The binder covered a mixed surface of strand and helix on its target, a RuvC-like resolvase from an unclassified Caudoviricetes virus. At the centre lay a strand offering both backbone hydrogen bonds and hydrophobic side chains, flanked by a helix and several loops.

Target sequence: MNLCQCKCRYLLAIDPGLATGLSMIDLINPDDPVVLWSKELSVEEFWEVSEHYISRNDIHVVIERFIITPETGKLTEAPWSLELIGHVKFLCWKYARVVDLQAPSQKDFASNEKLRAVNFWHVGGEGHANDSLRHAMIWIVEHNRKWTRKLLV

Starting sequence of the 63-residue minibinder: DSSSSFYFTKKGLKRILKDPKNRKAILDYLGLDEKEVDSNIEKIREELGKLKGKSLAEILKNQ

Predicted structure:
Amino acid sequence: MNLCQCKCRYLLAIDPGLATGLSMIDLINPDDPVVLWSKELSVEEFWEVSEHYISRNDIHVVIERFIITPETGKLTEAPWSLELIGHVKFLCWKYARVVDLQAPSQKDFASNEKLRAVNFWHVGGEGHANDSLRHAMIWIVEHNRKWTRKLLV
Amino acid sequence: DSSSSFYFTKKGLKRILKDPKNRKAILDYLGLDEKEVDSNIEKIREELGKLKGKSLAEILKNQ
């Protein structure tokens, strides 16, 4: 796995689907990441804004990988997730951004209790915005050991 | 339609408002004076939360 060598200020975390979770995190202080905003977007909303964010030269992208199983193949979200991941990968290729893909099972580490401990968890949406914050948490833990101590509650 | 309001953390919103360009854009959008910002943080958060994704992107070109 090649780690990103850029010193990107912002992390854009994406939970793709029919309702897409999208979260923007400010990493100006890498030991104190701050969620700027979080939202669930419709497919159309995500198409409208995704290039704006991904074209930025100071942003790093993390997105959930869609893994086809008998269970996930039955989900009504499966076609939207695959299409949206392809869309994001194309934009990251177009703008020379490194995109980090995370397995869905990695979310198990980023429990609601851990999200609350660092002020990532919030009431709202159908939980897809919080799920994007789980991917952000996992990315930050993999890149900052000091931050990990805040998750021990 | 599968959409929600924007959630801004309090710390995150203060960080956004620290940038003079974002601050001016938000105040112009909401019709608020500079003096009203600190006493209206929750109102600002609620009003920005009502935005569509495209609208926020247009207002906060640096985020």

The binder's N-terminal segment ran along this strand, pairing its backbone with target Ser38 and Glu40, while binder Phe6, Phe8 and Leu56 gathered around target Trp37. The binder's first helix lay over target Val34 and Leu36, and its fourth faced the target helix bearing Glu45 and His52. All structures and outcomes described here came from a structure prediction model rather than from measurement, and real binding may differ. Each mutant was compared with the parent sequence, meaning the best design at that point.

## Leu60→Trp

Leu60→Trp, in the binder's C-terminal loop, was predicted to be very damaging. Leucine had only grazed target His52, whereas tryptophan lay against target Tyr10, Leu36 and Trp37. The backbone of binder Asn62 lost its hydrogen bond to target Arg56, suggesting that the bulky ring was accommodated at the expense of the neighbouring loop.

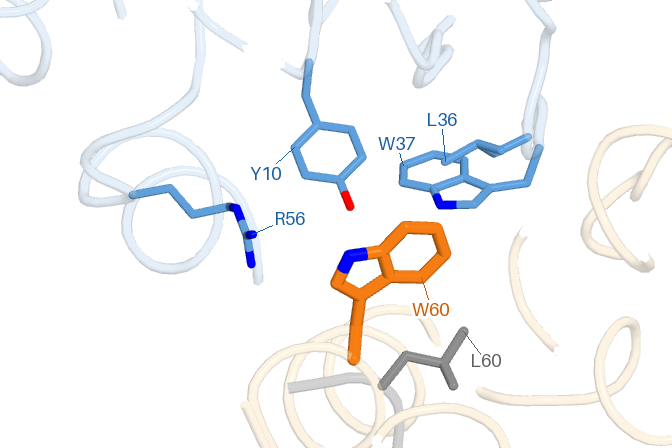
Leu60→Trp, with the old side chain in gray, the new one in orange, and target Tyr10, Leu36, Trp37 and Arg56 in blue. Here and below, any dashes link polar atoms that lie close in one sampled model; the text goes by what most predictions agree on, which may be fewer bonds.

## Leu51→Asp

Predicted affinity fell sharply with the loop mutation Leu51→Asp. Neither residue made more than marginal contact with target Lys39, although binder Ala57 and Lys61 gained contacts on the target helix and Asn62 lost its bond to target Arg56. Replacing a hydrophobic side chain with a charge may have disturbed the binder's own packing.

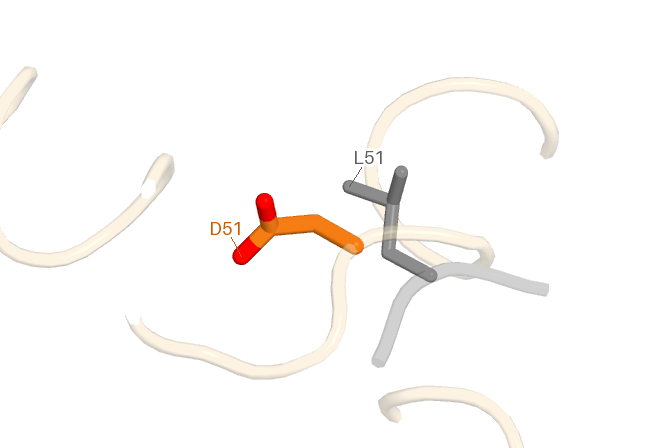
Leu51→Asp, with no target residue near enough to be drawn.

## Tyr7→Trp

The Tyr7→Trp mutant was far inferior by the score. This N-terminal position kept its backbone pairing with target Ser38, but the side chain left target His122 for Trp37, Lys39 and Leu41. The larger ring may have intruded on a surface already served by binder Phe6.

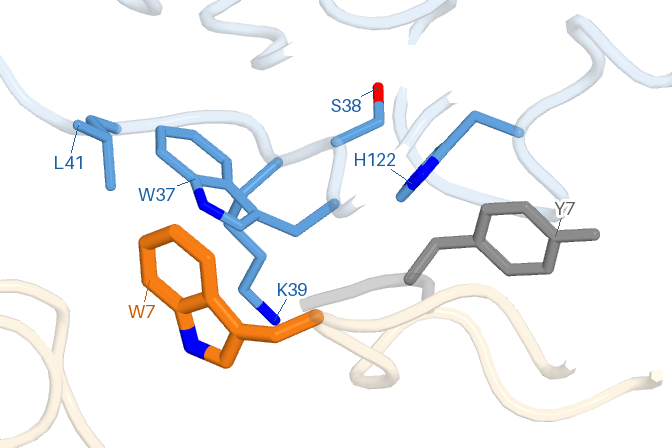
Tyr7→Trp with target Trp37, Ser38, Lys39, Leu41 and His122.

## Phe8→Leu

Phe8→Leu made the design much less likely to bind, by the model. Phenylalanine had rested on target Trp37, while leucine merely brushed Leu36, and binder Ser4 lost its backbone hydrogen bond to target Lys39. Hydrophobic character alone seemed insufficient, perhaps because a shorter, branched side chain could not reach the target's indole ring.

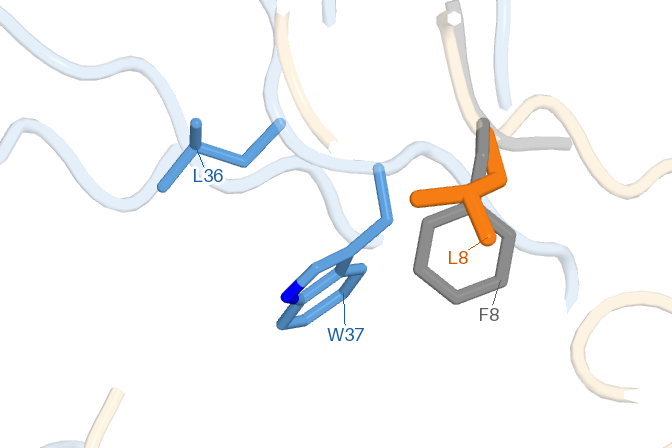
Phe8→Leu beside target Leu36 and Trp37.

## Asp1→Glu

Asp1→Glu was predicted to be harmless, leaving the ranking about unchanged. The extra methylene preserved the charge and turned a glancing contact with target Ser42 into a fuller one, which probably counted for little at the end of the chain. The starting design remained the parent sequence.

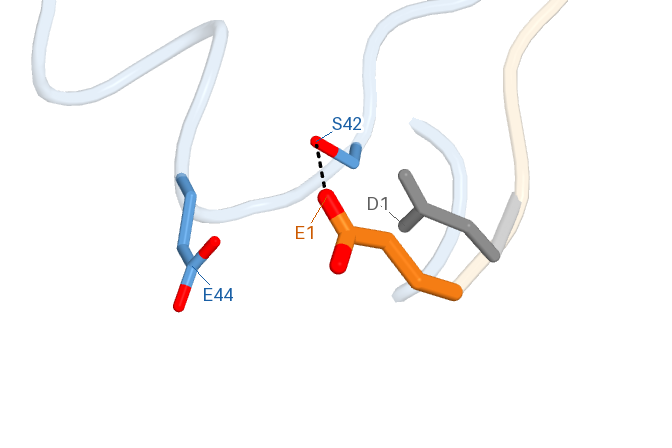
Asp1→Glu near target Ser42 and Glu44.

## Ala57→Pro

Predicted affinity rose with Ala57→Pro, in the binder's fourth helix. Alanine had contacted only target His52, whereas the proline ring fitted against Val49, His52 and Tyr53. The backbones of binder Lys61 and Gln63 also gained hydrogen bonds to target His52 and Trp37, respectively. Proline often disrupts helices, but here its compact ring plausibly filled a shallow patch and helped position the tail. The mutation was carried forward.

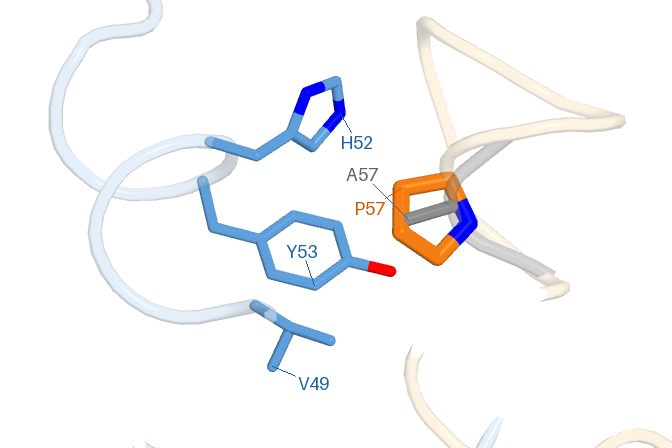
Ala57→Pro with target Val49, His52 and Tyr53.

## Tyr7→Gln

On the new parent sequence, Tyr7→Gln was predicted to be very harmful. Glutamine retained tyrosine's contacts with target Ser38 and His122 and added hydrogen bonds to His122 and the Val123 backbone. In the binder's tail, however, Lys61, Asn62 and Gln63 lost their existing backbone hydrogen bonds, though Gln63 found another with target Arg56. This distant rearrangement may have outweighed the local gains.

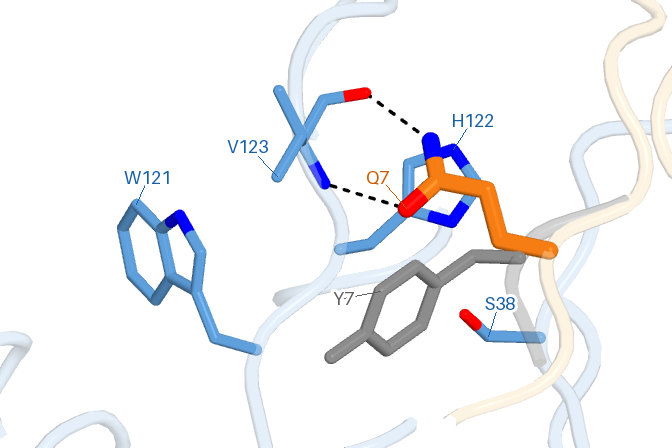
Tyr7→Gln with target Ser38, Trp121, His122 and Val123.

## Gln63→Phe

The C-terminal mutant Gln63→Phe was inferior by the score. Glutamine had hydrogen-bonded to target Tyr10 and, through its backbone, to Trp37. Phenylalanine exchanged these bonds for nonpolar contact with Trp37, and binder Pro57 came away from target Tyr53. The ring was apparently a poor substitute for polar anchoring.

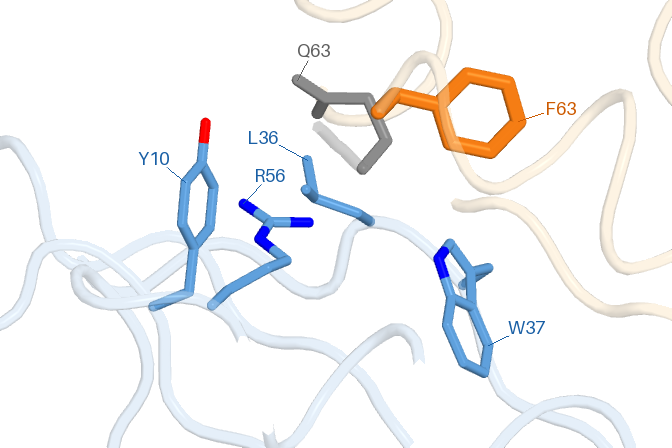
Gln63→Phe among target Tyr10, Leu36, Trp37 and Arg56.

## Phe8→Met

With Phe8→Met, predicted affinity fell. Methionine only skimmed target Leu36 and Trp37, where phenylalanine had sat firmly on the latter, and new contacts from binder Ser5 and Tyr7 did not compensate. As with leucine, an aliphatic chain seemed unable to replace the flat ring.

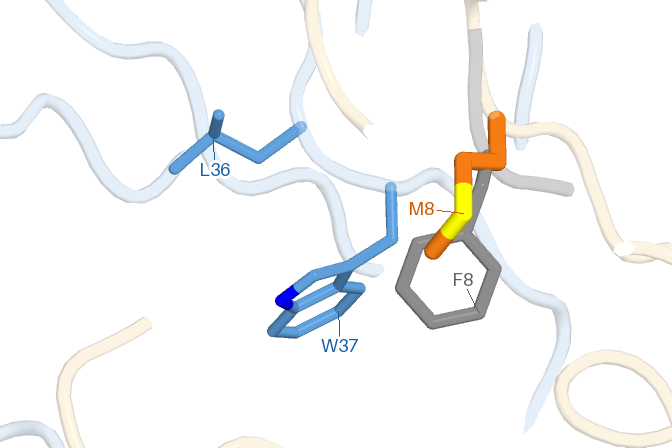
Phe8→Met beside target Leu36 and Trp37.

## Phe8→His

The Phe8→His mutant was far less likely to bind, by the model. It could not be placed reliably on the target, so its contacts could not be interpreted. A smaller, polar ring may have been ill suited to the hydrophobic site that phenylalanine occupied on target Trp37.

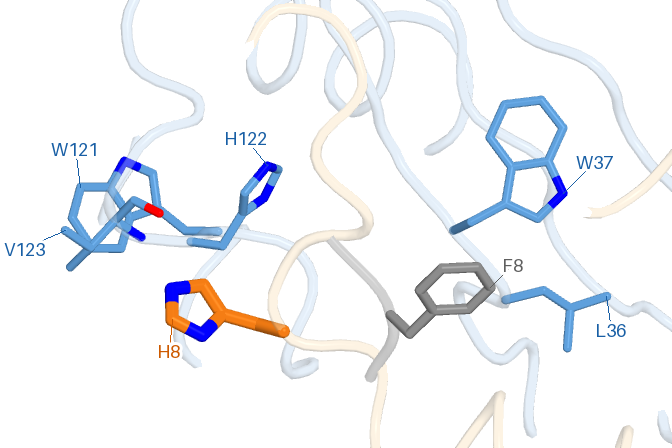
Phe8→His, laid onto the pose of the parent sequence, with target Leu36, Trp37, Trp121, His122 and Val123.

## Phe8→Tyr

Phe8→Tyr was predicted to be severely damaging. The ring still met target Trp37, but the binder shifted: its Phe6 and Leu56 both left Trp37, and its Arg15 lost a salt bridge to target Asp32. Making room for the added hydroxyl appeared to break up the surrounding hydrophobic cluster.

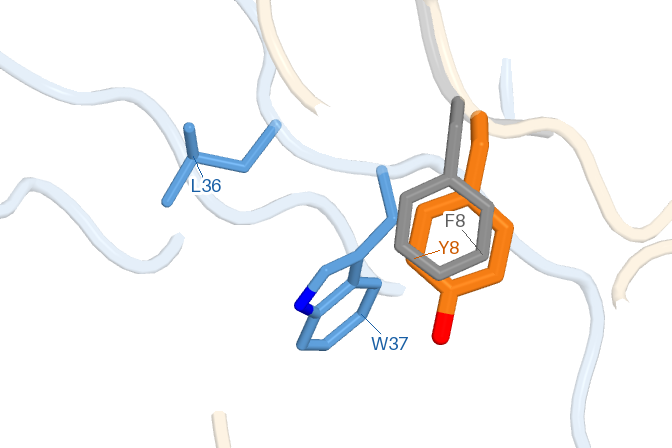
Phe8→Tyr beside target Leu36 and Trp37.

## Gln63→Glu

Gln63→Glu lowered predicted affinity. Glutamate kept the hydrogen bonds to target Tyr10 and Trp37, so the contacts did not explain the result. One possibility was the greater cost of drawing a charged group out of water.

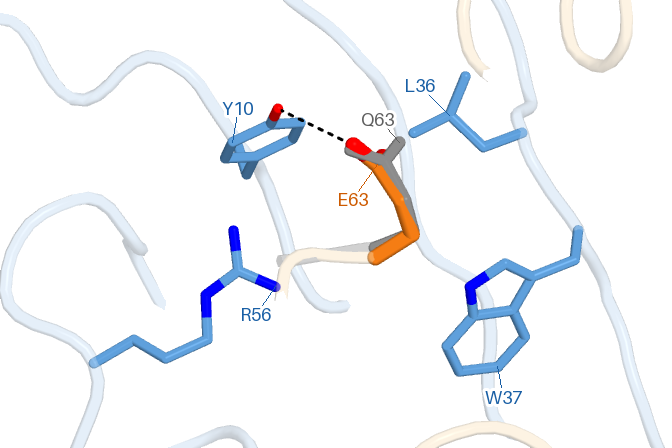
Gln63→Glu among target Tyr10, Leu36, Trp37 and Arg56.

## Pro57→Phe

By the score, Pro57→Phe was far inferior to the parent sequence. Despite its size, phenylalanine engaged only target His52, giving up proline's contacts with Val49 and Tyr53. This face of the target helix seemed to reward a compact fit more than hydrophobic bulk.

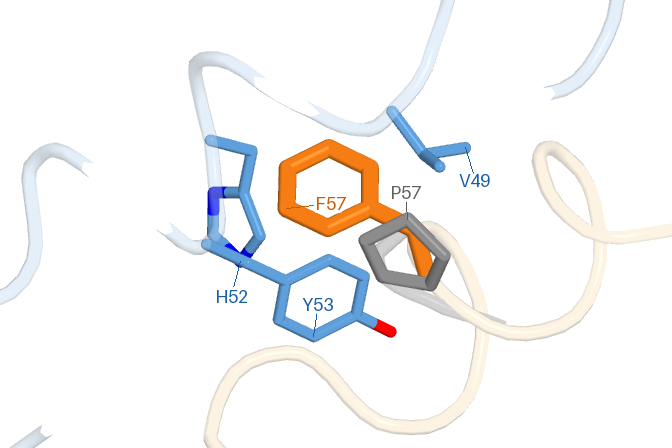
Pro57→Phe with target Val49, His52 and Tyr53.

## Gly12→Ser

Gly12→Ser, in the binder's first helix, caused a steep fall in predicted affinity. Glycine had lain just within reach of target Val34, Val35 and Leu36, and the mutant yielded no trustworthy arrangement of the complex. The helix may have approached the strand too closely to admit even a small side chain.

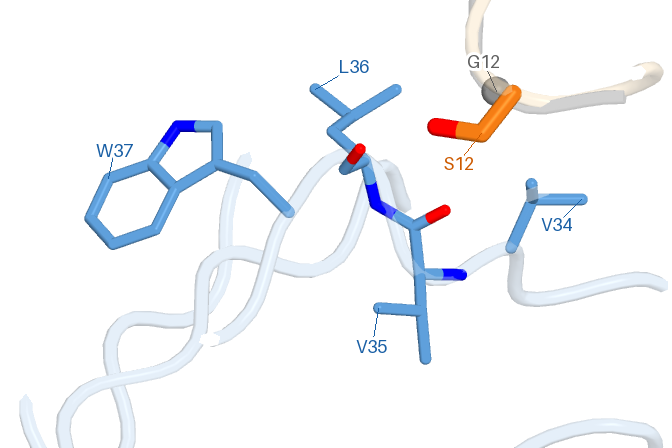
Gly12→Ser, laid onto the pose of the parent sequence, with target Val34, Val35, Leu36 and Trp37.

## Phe6→Val

Phe6→Val was predicted to be harmful. Phenylalanine had spanned target Trp37 and Lys39, but valine reached only Lys39. Binder Arg15 and Gln63 also lost their links to target Asp32 and Tyr10, respectively. Gains elsewhere, including a salt bridge from binder Lys54 to target Glu48, apparently could not offset these losses.

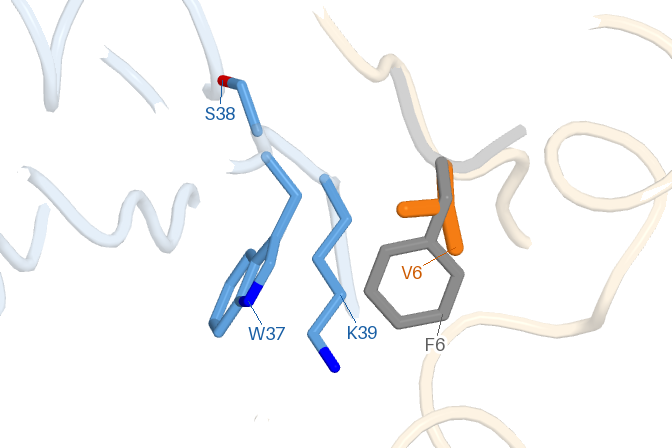
Phe6→Val with target Trp37, Ser38 and Lys39.

## Ser4→Tyr

The model judged the Ser4→Tyr mutant less likely to bind. The backbone hydrogen bond to target Lys39 survived, but serine's side-chain bond to the backbone of target Glu40 gave way to simple contact with that residue. A short hydroxyl side chain was probably better placed to secure the edge of the strand.

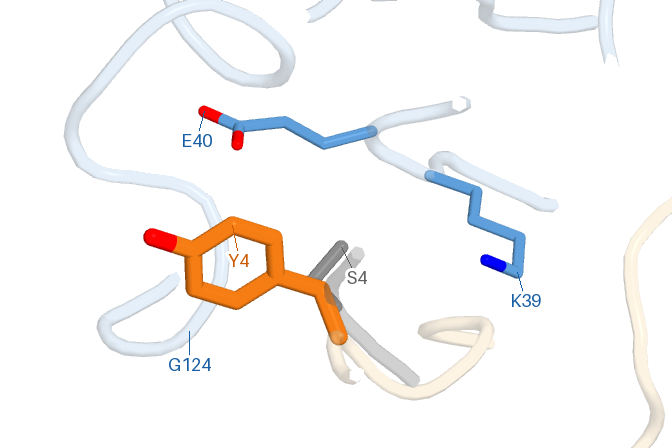
Ser4→Tyr near target Lys39, Glu40 and Gly124.

## Gly53→Ala

Gly53→Ala, in the fourth helix, was predicted to be advantageous. Glycine had offered a backbone hydrogen bond to target Glu45, whereas alanine nestled against Leu41 and Glu45. The binder's N-terminus also gained contacts, including hydrogen bonds from Ser2 and Ser3 to the backbones of target Ser42 and Glu40, respectively. The methyl group plausibly filled a small gap while stabilizing the helix. This mutation joined Pro57 in the parent sequence.

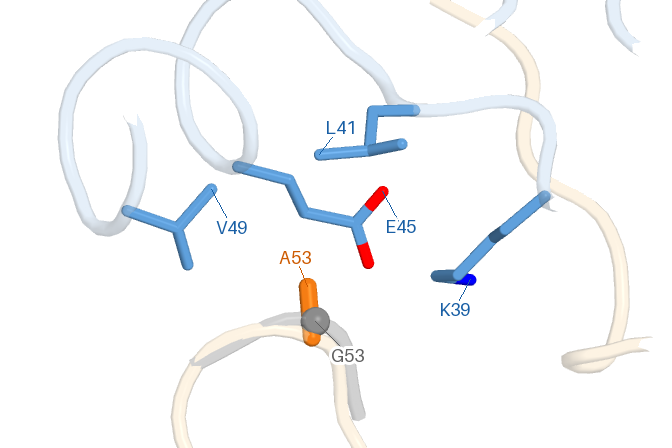
Gly53→Ala with target Lys39, Leu41, Glu45 and Val49.

## Tyr7→Glu

Tyr7→Glu was predicted to be tolerated, with no clear gain, and was not retained. Glutamate kept the contacts with target Ser38 and His122 and reached Val123. Binder Thr9 gained backbone pairing with target Leu36, perhaps balancing contacts lost by binder Asp1, Ser2 and Ser3. Local contacts did not explain why glutamine had fared so differently, although it had been tested on another parent sequence.

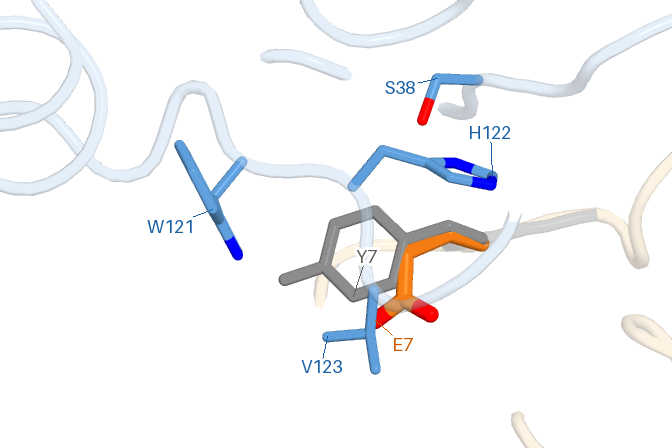
Tyr7→Glu with target Ser38, Trp121, His122 and Val123.

## Tyr7→His

Predicted affinity was essentially unchanged by Tyr7→His, and the parent sequence was kept. Histidine preserved the contacts with target Ser38 and His122, leaned on Val123 and hydrogen-bonded to the Trp121 backbone. Binder Thr9 again paired with target Leu36 while the binder's N-terminus loosened, so gains and losses may have cancelled.

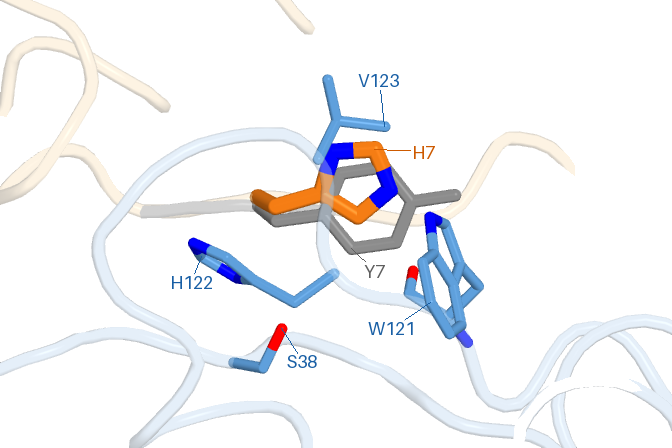
Tyr7→His with target Ser38, Trp121, His122 and Val123.

## The resulting design and the target's preferences

The best design overall combined Gly53→Ala with Ala57→Pro. It was superior to the starting design by the score, and its interface was predicted with confidence.

Final sequence: DSSSSFYFTKKGLKRILKDPKNRKAILDYLGLDEKEVDSNIEKIREELGKLKAKSLPEILKNQ

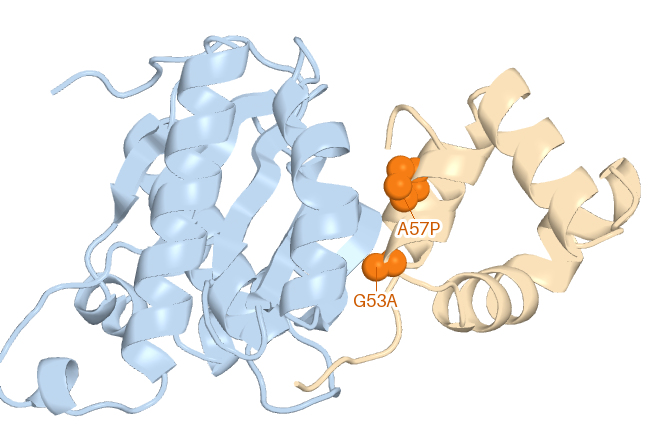
The whole final complex, with the target in pale blue, the binder in pale orange, and the side chains introduced by Gly53→Ala and Ala57→Pro as orange spheres.

The predictions favored a binder that paired its backbone with target Ser38 and Glu40 and enclosed target Trp37 with Phe6, Phe8 and Leu56. Binder position 8 called for phenylalanine over every aliphatic or polar aromatic replacement tried, position 6 preferred phenylalanine to valine, and position 4 preferred a small, hydrogen-bonding serine to tyrosine. Position 7, facing target His122, accepted tyrosine, glutamate or histidine, whereas tryptophan and glutamine fared badly on the parent sequences tested.

Against the target helix, the predictions favored compact nonpolar residues, namely alanine at binder position 53 and proline at 57. They also favored keeping glycine at 12, leucine at 51 and a neutral, hydrogen-bonding glutamine at 63. They disfavored large aromatic side chains at positions 57, 60 and 63, and mutations that weakened the cluster around target Trp37, even when new contacts formed elsewhere.